The target is a TetR family transcriptional regulator from Nocardia.

Target sequence: MSGWLADGRAELASERILDAVRALFIEKGVSGIGMAEVAEAAGCSRATLYRYFENRQALYVAFAGREARQVVERVWRDPARPAATDPADRLLDGLTALLAEVRKTPHLAVWFAADNAGIVAQLSNSSAVLDALAADFVSGFRPGLPTTAAQRVGQWVIRAMVSLLTLPGNGEDEERTMLRTFVLPFLLDERTVVE

Starting antibody Fv, whose residues are marked HC (heavy chain) or LC (light chain) and numbered sequentially along each chain: VH: EVQLLESGGRLVQPGGSLTLSCAASGFFFSFRYMSWLRQAPGKGLEWVSGINGDGSSTYYAASVKGRFTISRDNSKNTLYLQMNSLTADDTAVYYCAKGGFLFSDTGNFDYWGQGTLVTVSS VL: DIQMTQSPSTLSASVGDRVNITCRASQSISNYLAWYQQKPGKAPKFLMYKASKLMTGVPSRFSGSGSGTEFTLTISSLQPDDFATYYCQHTLDLPATFGQGTKVEIK

This is the structural model for those sequences.
Amino acid sequence: MSGWLADGRAELASERILDAVRALFIEKGVSGIGMAEVAEAAGCSRATLYRYFENRQALYVAFAGREARQVVERVWRDPARPAATDPADRLLDGLTALLAEVRKTPHLAVWFAADNAGIVAQLSNSSAVLDALAADFVSGFRPGLPTTAAQRVGQWVIRAMVSLLTLPGNGEDEERTMLRTFVLPFLLDERTVVE
Amino acid sequence: EVQLLESGGRLVQPGGSLTLSCAASGFFFSFRYMSWLRQAPGKGLEWVSGINGDGSSTYYAASVKGRFTISRDNSKNTLYLQMNSLTADDTAVYYCAKGGFLFSDTGNFDYWGQGTLVTVSS
Amino acid sequence: DIQMTQSPSTLSASVGDRVNITCRASQSISNYLAWYQQKPGKAPKFLMYKASKLMTGVPSRFSGSGSGTEFTLTISSLQPDDFATYYCQHTLDLPATFGQGTKVEIK
């Protein structure tokens, strides 16, 4: 679908390639896929594919960044009037909804199978888009944080979310308790963050 | 670096219409609550209208409800304010302001544009 | 709607003075209050959130206190750069409402 990123023709072509690999990840998993298979699924030459993505890791990093942005866009739809006035409860609801959305999305859920833990760890640590998204998220709750501190908190939030997706808690209530206890204080400006 | 640049302010007659634009960059525009605020000459700040990240929810001050329409084009990173049935009371500098993330406190306006002047006079 | 009332409307002070600006909400807003600084001809600048948390780059001479319905912005030792108009704003709910402003002038 052209047009969701009005500023970039390269992004439109890369979007088509990334769309094509969704079904491939569901069908074949993530560890055994090569660039030839990606090119075939996308309906392009290998030369064309390499023009947009230098290698498989670059493709996977781009995929992770785009999918994270789209998950956040789907989950963080602000209602006209929140049911609760407590920002802490709204934030907690949003974080638990992010976990649920990833888990119910087949081409995302496949990434968090036990066999893929190393790949996910590398991707979550390598995506500039994911880092920027997390830092922007943090700045929405803690606008007084310097950029570097917001990035650190964002990276910690990413690690917490990836950990819960890889090693789920004993039900949603336990995961909410973990998030409330160990993540929310950093997002609600209740803990000092070193610059 | 966050940038917000308002445009479209000019002199208009009472009863007239005007559309303001705000070009945004340096942040994920589609995730942020955006607002228009205004300040009449020599007066304080007044919130005018707000819109959530995907544009599905819009909010208006009582003084402008039914006359003004806020909208956004996330593909162009642009916020709009359509103003109809203008009166002298609408004369002000209009500011575009960046709010919080979708699930954060929408009342914080952490970055403001330079403003654009709307004058409603015969 | 939540109404915000500031006092005083105008405050005359000298460099080095301690100044206090009071903001009152018509109902409890817990600590969901923001402060803004505005110099003539300029856009407002976001100064402080959650009643007491400073934005990056705001000097430590600025502080905020209060919860519920009554809040104070304090400048411990006024500097030439601090002569401006200050606005409070609740951040609890919509619509966002501002205090009428406090102009800090040189004595």

Every structure and binding effect described here is predicted, not measured.

Q: What does HC Ser30Gln, in CDR-H1, do to the starting design?

A: Computed binding goes down sharply. Serine hydrogen-bonds to target Glu73, and the longer glutamine may not suit that spacing. The variant has no reliable pose, so the starting design remains the current lead.

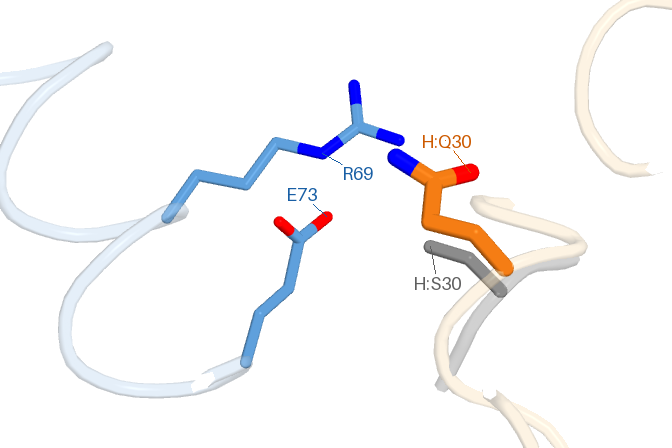
HC Ser30Gln overlaid on the earlier pose near target Arg69 and Glu73, with the old side chain gray, the new one orange and target residues blue. Each close-up shows one of several predicted models, with close polar atoms joined by dashes; only those that persist from model to model count as bonds in the text.

Q: How does LC Leu94Asp, in CDR-L3, compare?

A: It is predicted to impair binding severely. Leucine only grazes target Arg81. Aspartate might seem a natural partner for arginine, but no dependable pose emerges, and so faint a contact does not explain the loss.

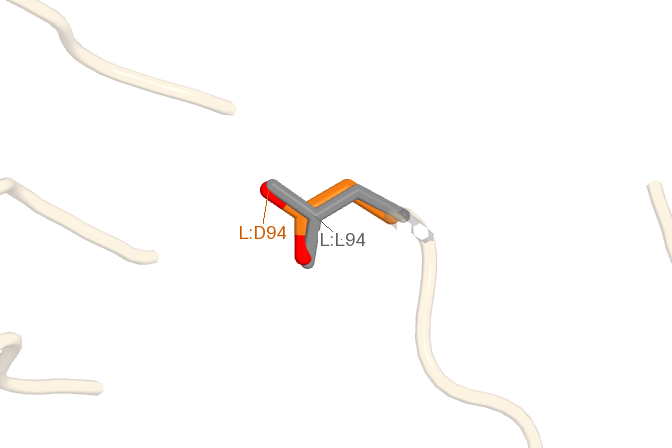
LC Leu94Asp overlaid on the earlier pose, with no target residue close enough to draw.

Q: What follows from HC Arg32Phe, in CDR-H1?

A: Computed binding holds about level, and the current lead stays. Arginine forms a salt bridge with target Asp136 and hydrogen-bonds to its backbone and to target Ser139. Phenylalanine packs against Asp136 instead, while the HC Phe28 backbone gains a hydrogen bond to that residue. These gains may offset the lost polar bonds and some lost CDR-H3 packing.

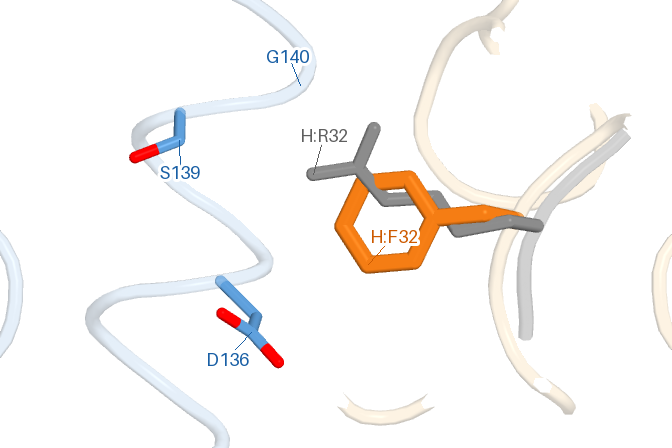
HC Arg32Phe beside target Asp136, Ser139 and Gly140.

Q: And HC Phe31Ser, one position earlier?

A: Computed binding drops steeply. The ring lies against target Arg69, Val72, Glu73 and Leu133. Serine is probably too small and polar to cover this helical surface, and the variant cannot be placed with confidence.

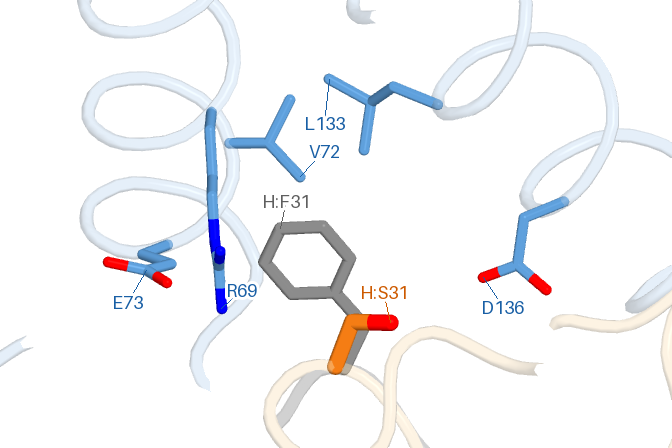
HC Phe31Ser overlaid on the earlier pose near target Arg69, Val72, Glu73, Leu133 and Asp136.

Q: What is the effect of HC Phe28Leu, also in CDR-H1?

A: The mutation is predicted to impair binding greatly. Phenylalanine rests on target Arg69, Ala132, Leu133 and Asp136. Leucine is still hydrophobic but leaves the pose uncertain, suggesting that the broad, flat ring matters.

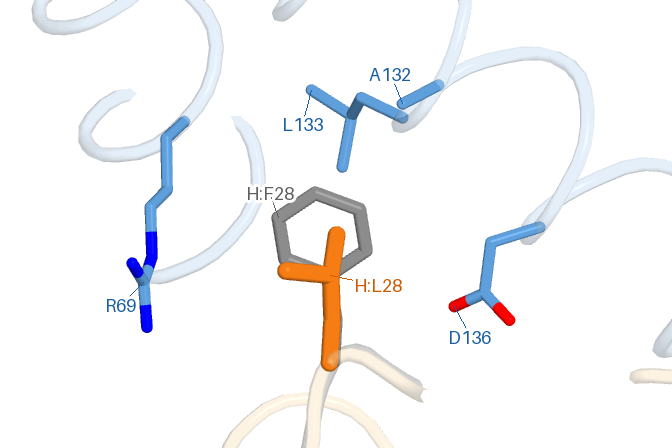
HC Phe28Leu overlaid on the earlier pose near target Arg69, Ala132, Leu133 and Asp136.

Q: How does the framework mutation LC Tyr49His fare?

A: Computed binding goes far down. Tyrosine packs on target loop residues Pro143 and Gly144 and hydrogen-bonds to the Gly144 backbone and target Asp189. Histidine, which yields no trustworthy pose, may be too short to do both jobs.

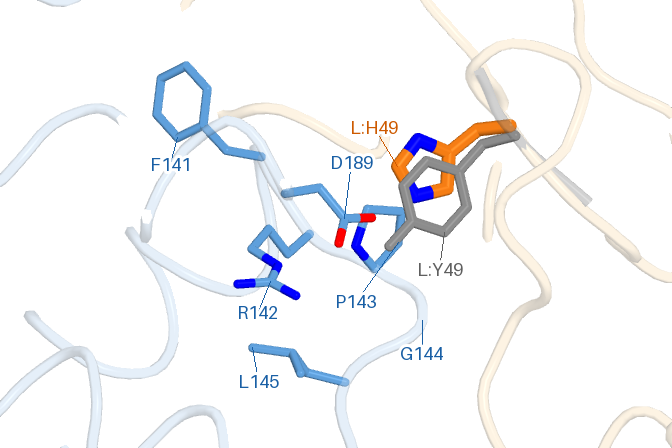
LC Tyr49His overlaid on the earlier pose near target Pro143, Gly144 and Asp189.

Q: What happens with HC Arg32Tyr?

A: A large fall in binding is predicted, and the pose is unresolved. Losing arginine's bonds to target Asp136 and Ser139 cannot be the whole reason, since phenylalanine is tolerated. The extra hydroxyl may fit poorly, but the contacts do not settle this.

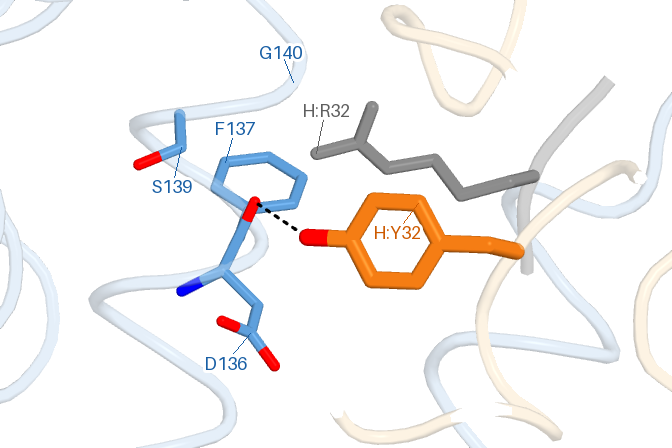
HC Arg32Tyr beside target Asp136, Phe137, Ser139 and Gly140.

Q: What comes of combining HC Ser30Gln, HC Phe101Trp in CDR-H3 and LC Lys53Asn in CDR-L2?

A: Computed binding goes down. In the current lead, the serine bonds to target Glu73, the phenylalanine packs on target Trp76, Phe137 and Gly140, and the lysine lies against target Asp189. The variant has no secure pose. HC Ser30Gln is a suspect from its earlier showing, but the other mutations' effects cannot be separated.

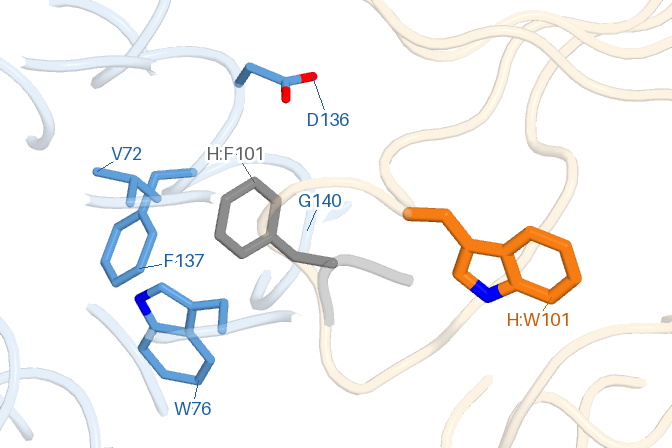
HC Phe101Trp beside target Val72, Trp76, Asp136, Phe137 and Gly140.

Q: What about HC Ser56Arg in CDR-H2, with HC Phe101Trp and HC Leu102Gln in CDR-H3?

A: The set is predicted to improve binding and becomes the current lead. Tryptophan keeps the packing on target Trp76 and Phe137, extends it to target Val72, Leu133 and Asp136, and hydrogen-bonds to Asp136, which phenylalanine's ring cannot do. Glutamine packs on Trp76 as leucine did and adds a hydrogen bond to its backbone. Arginine brushes target Arg77 and Asp78, where serine made no steady contact.

Elsewhere, HC Ser30 loses its bond to target Glu73, and HC Phe103 its contact with target Gly94. Pairing packing with hydrogen bonds plausibly outweighs these losses, though no single mutation can be credited.

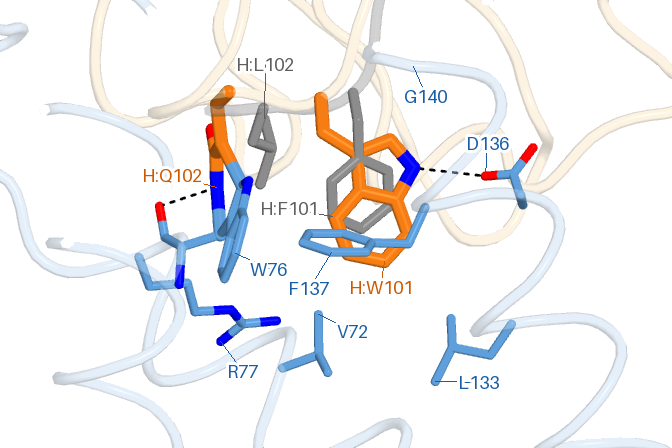
HC Phe101Trp and HC Leu102Gln among target Val72, Trp76, Arg77, Leu133, Asp136 and Phe137.

Q: How does HC Ser30Gln behave in this background?

A: Computed binding falls heavily. Serine now hydrogen-bonds to target Arg69, so glutamine again replaces a short side chain with a polar partner, perhaps disrupting that fit. No convincing pose is found.

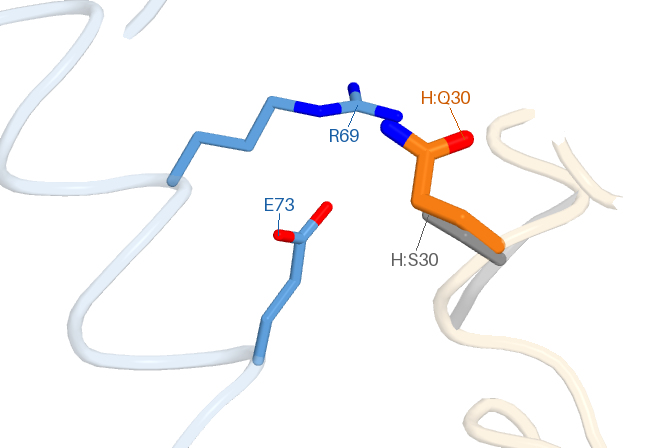
HC Ser30Gln overlaid on the earlier pose near target Arg69 and Glu73.

Q: What does HC Arg32Pro do?

A: It is predicted to impair binding badly, leaving the pose in doubt. Proline cannot supply arginine's salt bridge to target Asp136 or hydrogen bond to target Ser139. It probably lacks phenylalanine's compensating packing too, and may distort CDR-H1.

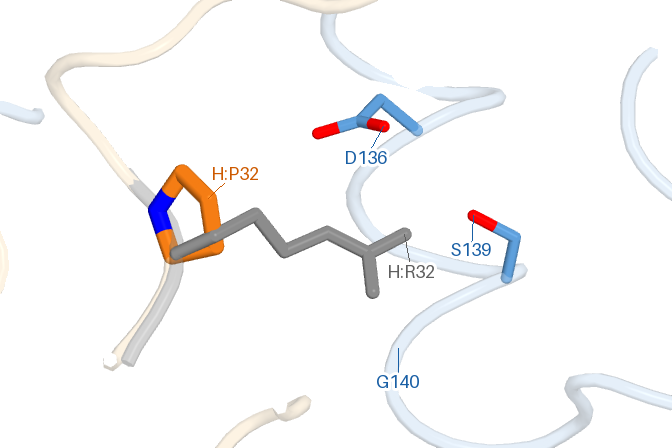
HC Arg32Pro overlaid on the earlier pose near target Asp136, Ser139 and Gly140.

Q: And HC Tyr33Lys, next along CDR-H1?

A: Computed binding goes up, making this variant the current lead. Neither side chain touches the target steadily. LC Thr56 gains packing on target Pro146, while LC Lys50 loses its hydrogen bond to the target Leu188 backbone. The effect may be indirect, and these contacts do not clearly explain it.

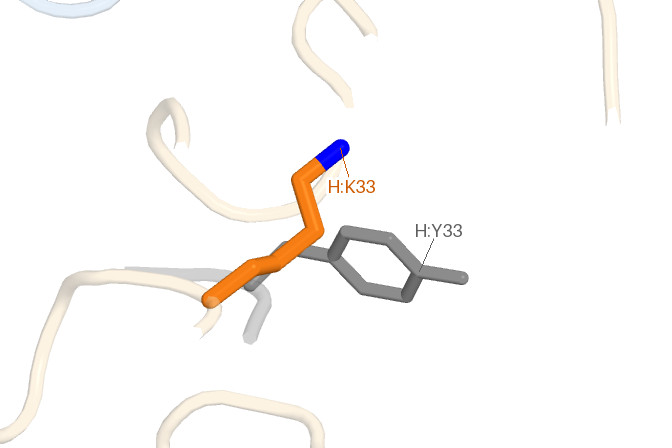
HC Tyr33Lys, with no target residue close enough to draw.

Q: Where does LC Tyr49Ala leave the design?

A: Far lower in computed binding, with no settled pose. Alanine has neither the ring that covers target Pro143 and Gly144 nor a group to hydrogen-bond with target Asp189. As with histidine, reach may be the problem.

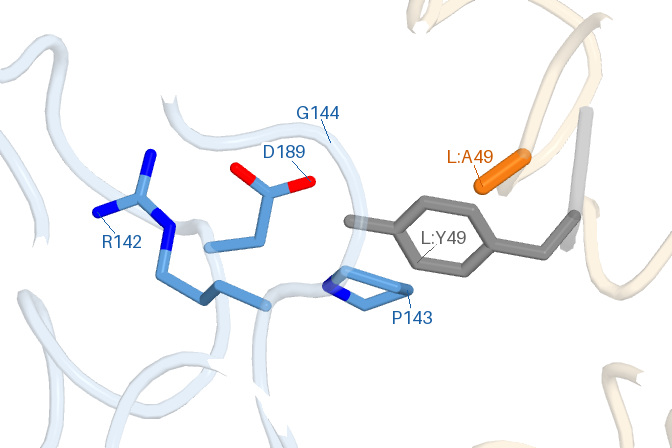
LC Tyr49Ala beside target Arg142, Pro143, Gly144 and Asp189.

Q: What does HC Ser30Gln do in the design carrying HC Lys33?

A: Here it is predicted to improve binding, and it joins the current lead. Serine by now only skims target Arg69 and Glu73, and glutamine just brushes Arg69. Elsewhere, HC Asp54 gains a hydrogen bond to the target Asp78 backbone, and HC Phe103 gains packing on target Pro79. With no serine hydrogen bond left to lose, the swap may allow a favorable shift. One mutation can have opposite effects in different backgrounds.

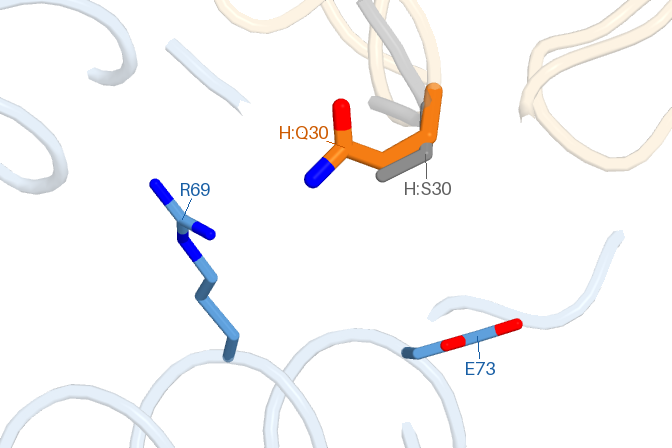
HC Ser30Gln beside target Arg69 and Glu73.

Q: How does LC Leu54Asp, in CDR-L2, turn out?

A: Computed binding goes down markedly, and the pose becomes unreliable. Leucine's slight contact with target Gly144 hardly accounts for that. A charge here might unsettle the loop, whose neighboring residues do engage the target.

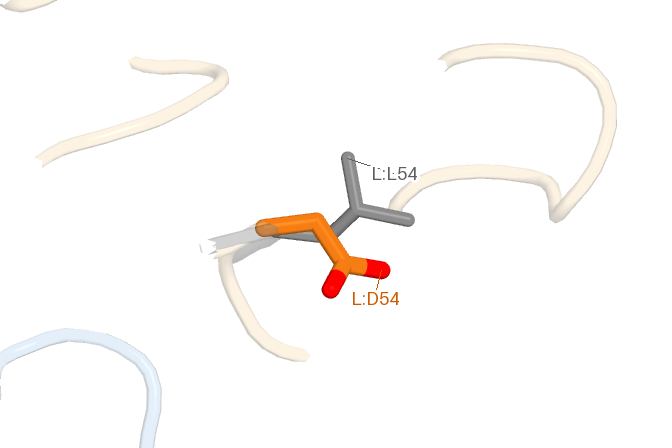
LC Leu54Asp overlaid on the earlier pose, with no target residue close enough to draw.

Q: What results from HC Ser57Ala in CDR-H2, HC Gly100Tyr in CDR-H3 and LC Tyr49Gln together?

A: They are predicted to impair binding substantially, and no firm pose results. Alanine cannot keep serine's hydrogen bond to target Asp78. Tyrosine adds bulk where glycine just meets target Gly140, and glutamine removes the ring lying on target Pro143, Gly144 and Asp189. Any of these could contribute.

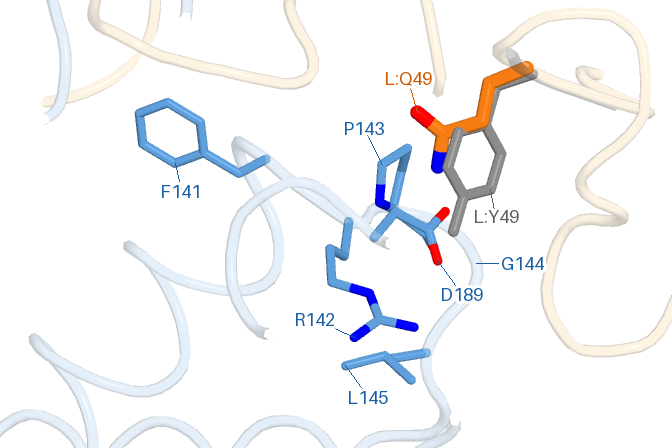
LC Tyr49Gln overlaid on the earlier pose near target Pro143, Gly144 and Asp189.

Q: What of HC Gly100Leu and HC Phe103Asn, both in CDR-H3, with LC Tyr49Asn?

A: Computed binding declines sharply, without a credible pose. Leucine may crowd target Gly140. Small, polar asparagines replace the phenylalanine that packs along target Trp76 to Pro79 and the tyrosine that holds target Pro143, Gly144 and Asp189. Lost aromatic packing is a likely cause, though the blame cannot be divided.

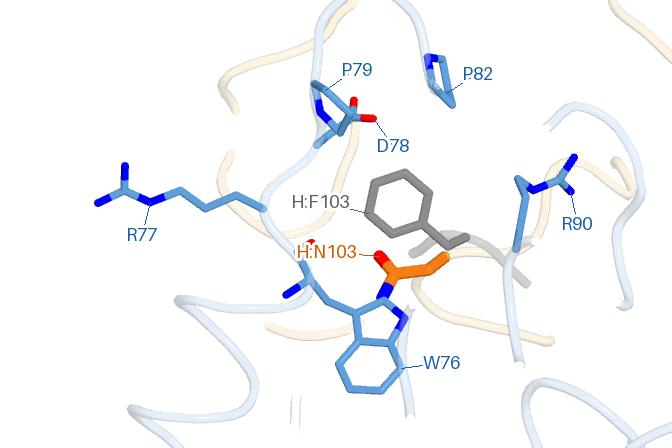
HC Phe103Asn overlaid on the earlier pose near target Trp76, Arg77, Asp78 and Pro79.

Q: Which design comes out best overall?

A: The one carrying HC Ser30Gln, Tyr33Lys, Ser56Arg, Phe101Trp and Leu102Gln, with the light chain unchanged. Its computed binding is far above the starting design's, and its modelled interface is moderately confident.

Final sequence: VH: EVQLLESGGRLVQPGGSLTLSCAASGFFFQFRKMSWLRQAPGKGLEWVSGINGDGRSTYYAASVKGRFTISRDNSKNTLYLQMNSLTADDTAVYYCAKGGWQFSDTGNFDYWGQGTLVTVSS VL: DIQMTQSPSTLSASVGDRVNITCRASQSISNYLAWYQQKPGKAPKFLMYKASKLMTGVPSRFSGSGSGTEFTLTISSLQPDDFATYYCQHTLDLPATFGQGTKVEIK

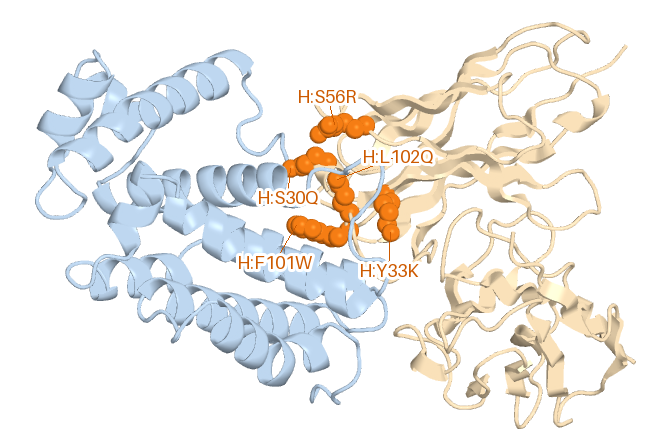
The whole final complex, with the target pale blue, the binder pale orange and side chains that differ from the start as orange spheres.

Q: What does this target want from a binder?

A: The predictions favor aromatic rings on the helical surface around target Arg69, Val72, Leu133 and Asp136, supplied by HC Phe28, Phe31 and Trp101. HC Arg32 pairs with Asp136, although phenylalanine does about as well in the starting design. Along target Trp76 to Pro79, the best design uses HC Phe103 for packing and HC Asn52, Asp54, Ser57 and Gln102 for hydrogen bonds. HC Ser104 and Thr106 bond to the target Gly140 backbone, while LC Tyr49 brings both a ring and hydrogen bonding to target Pro143, Gly144 and Asp189.

The predictions argue against smaller side chains at HC 28, HC 31 and LC 49, tyrosine or proline at HC 32, and aspartate at LC 54 or LC 94. They favor lysine over tyrosine at HC 33, and glutamine at HC 30 only in the background where serine has already lost its hydrogen bond.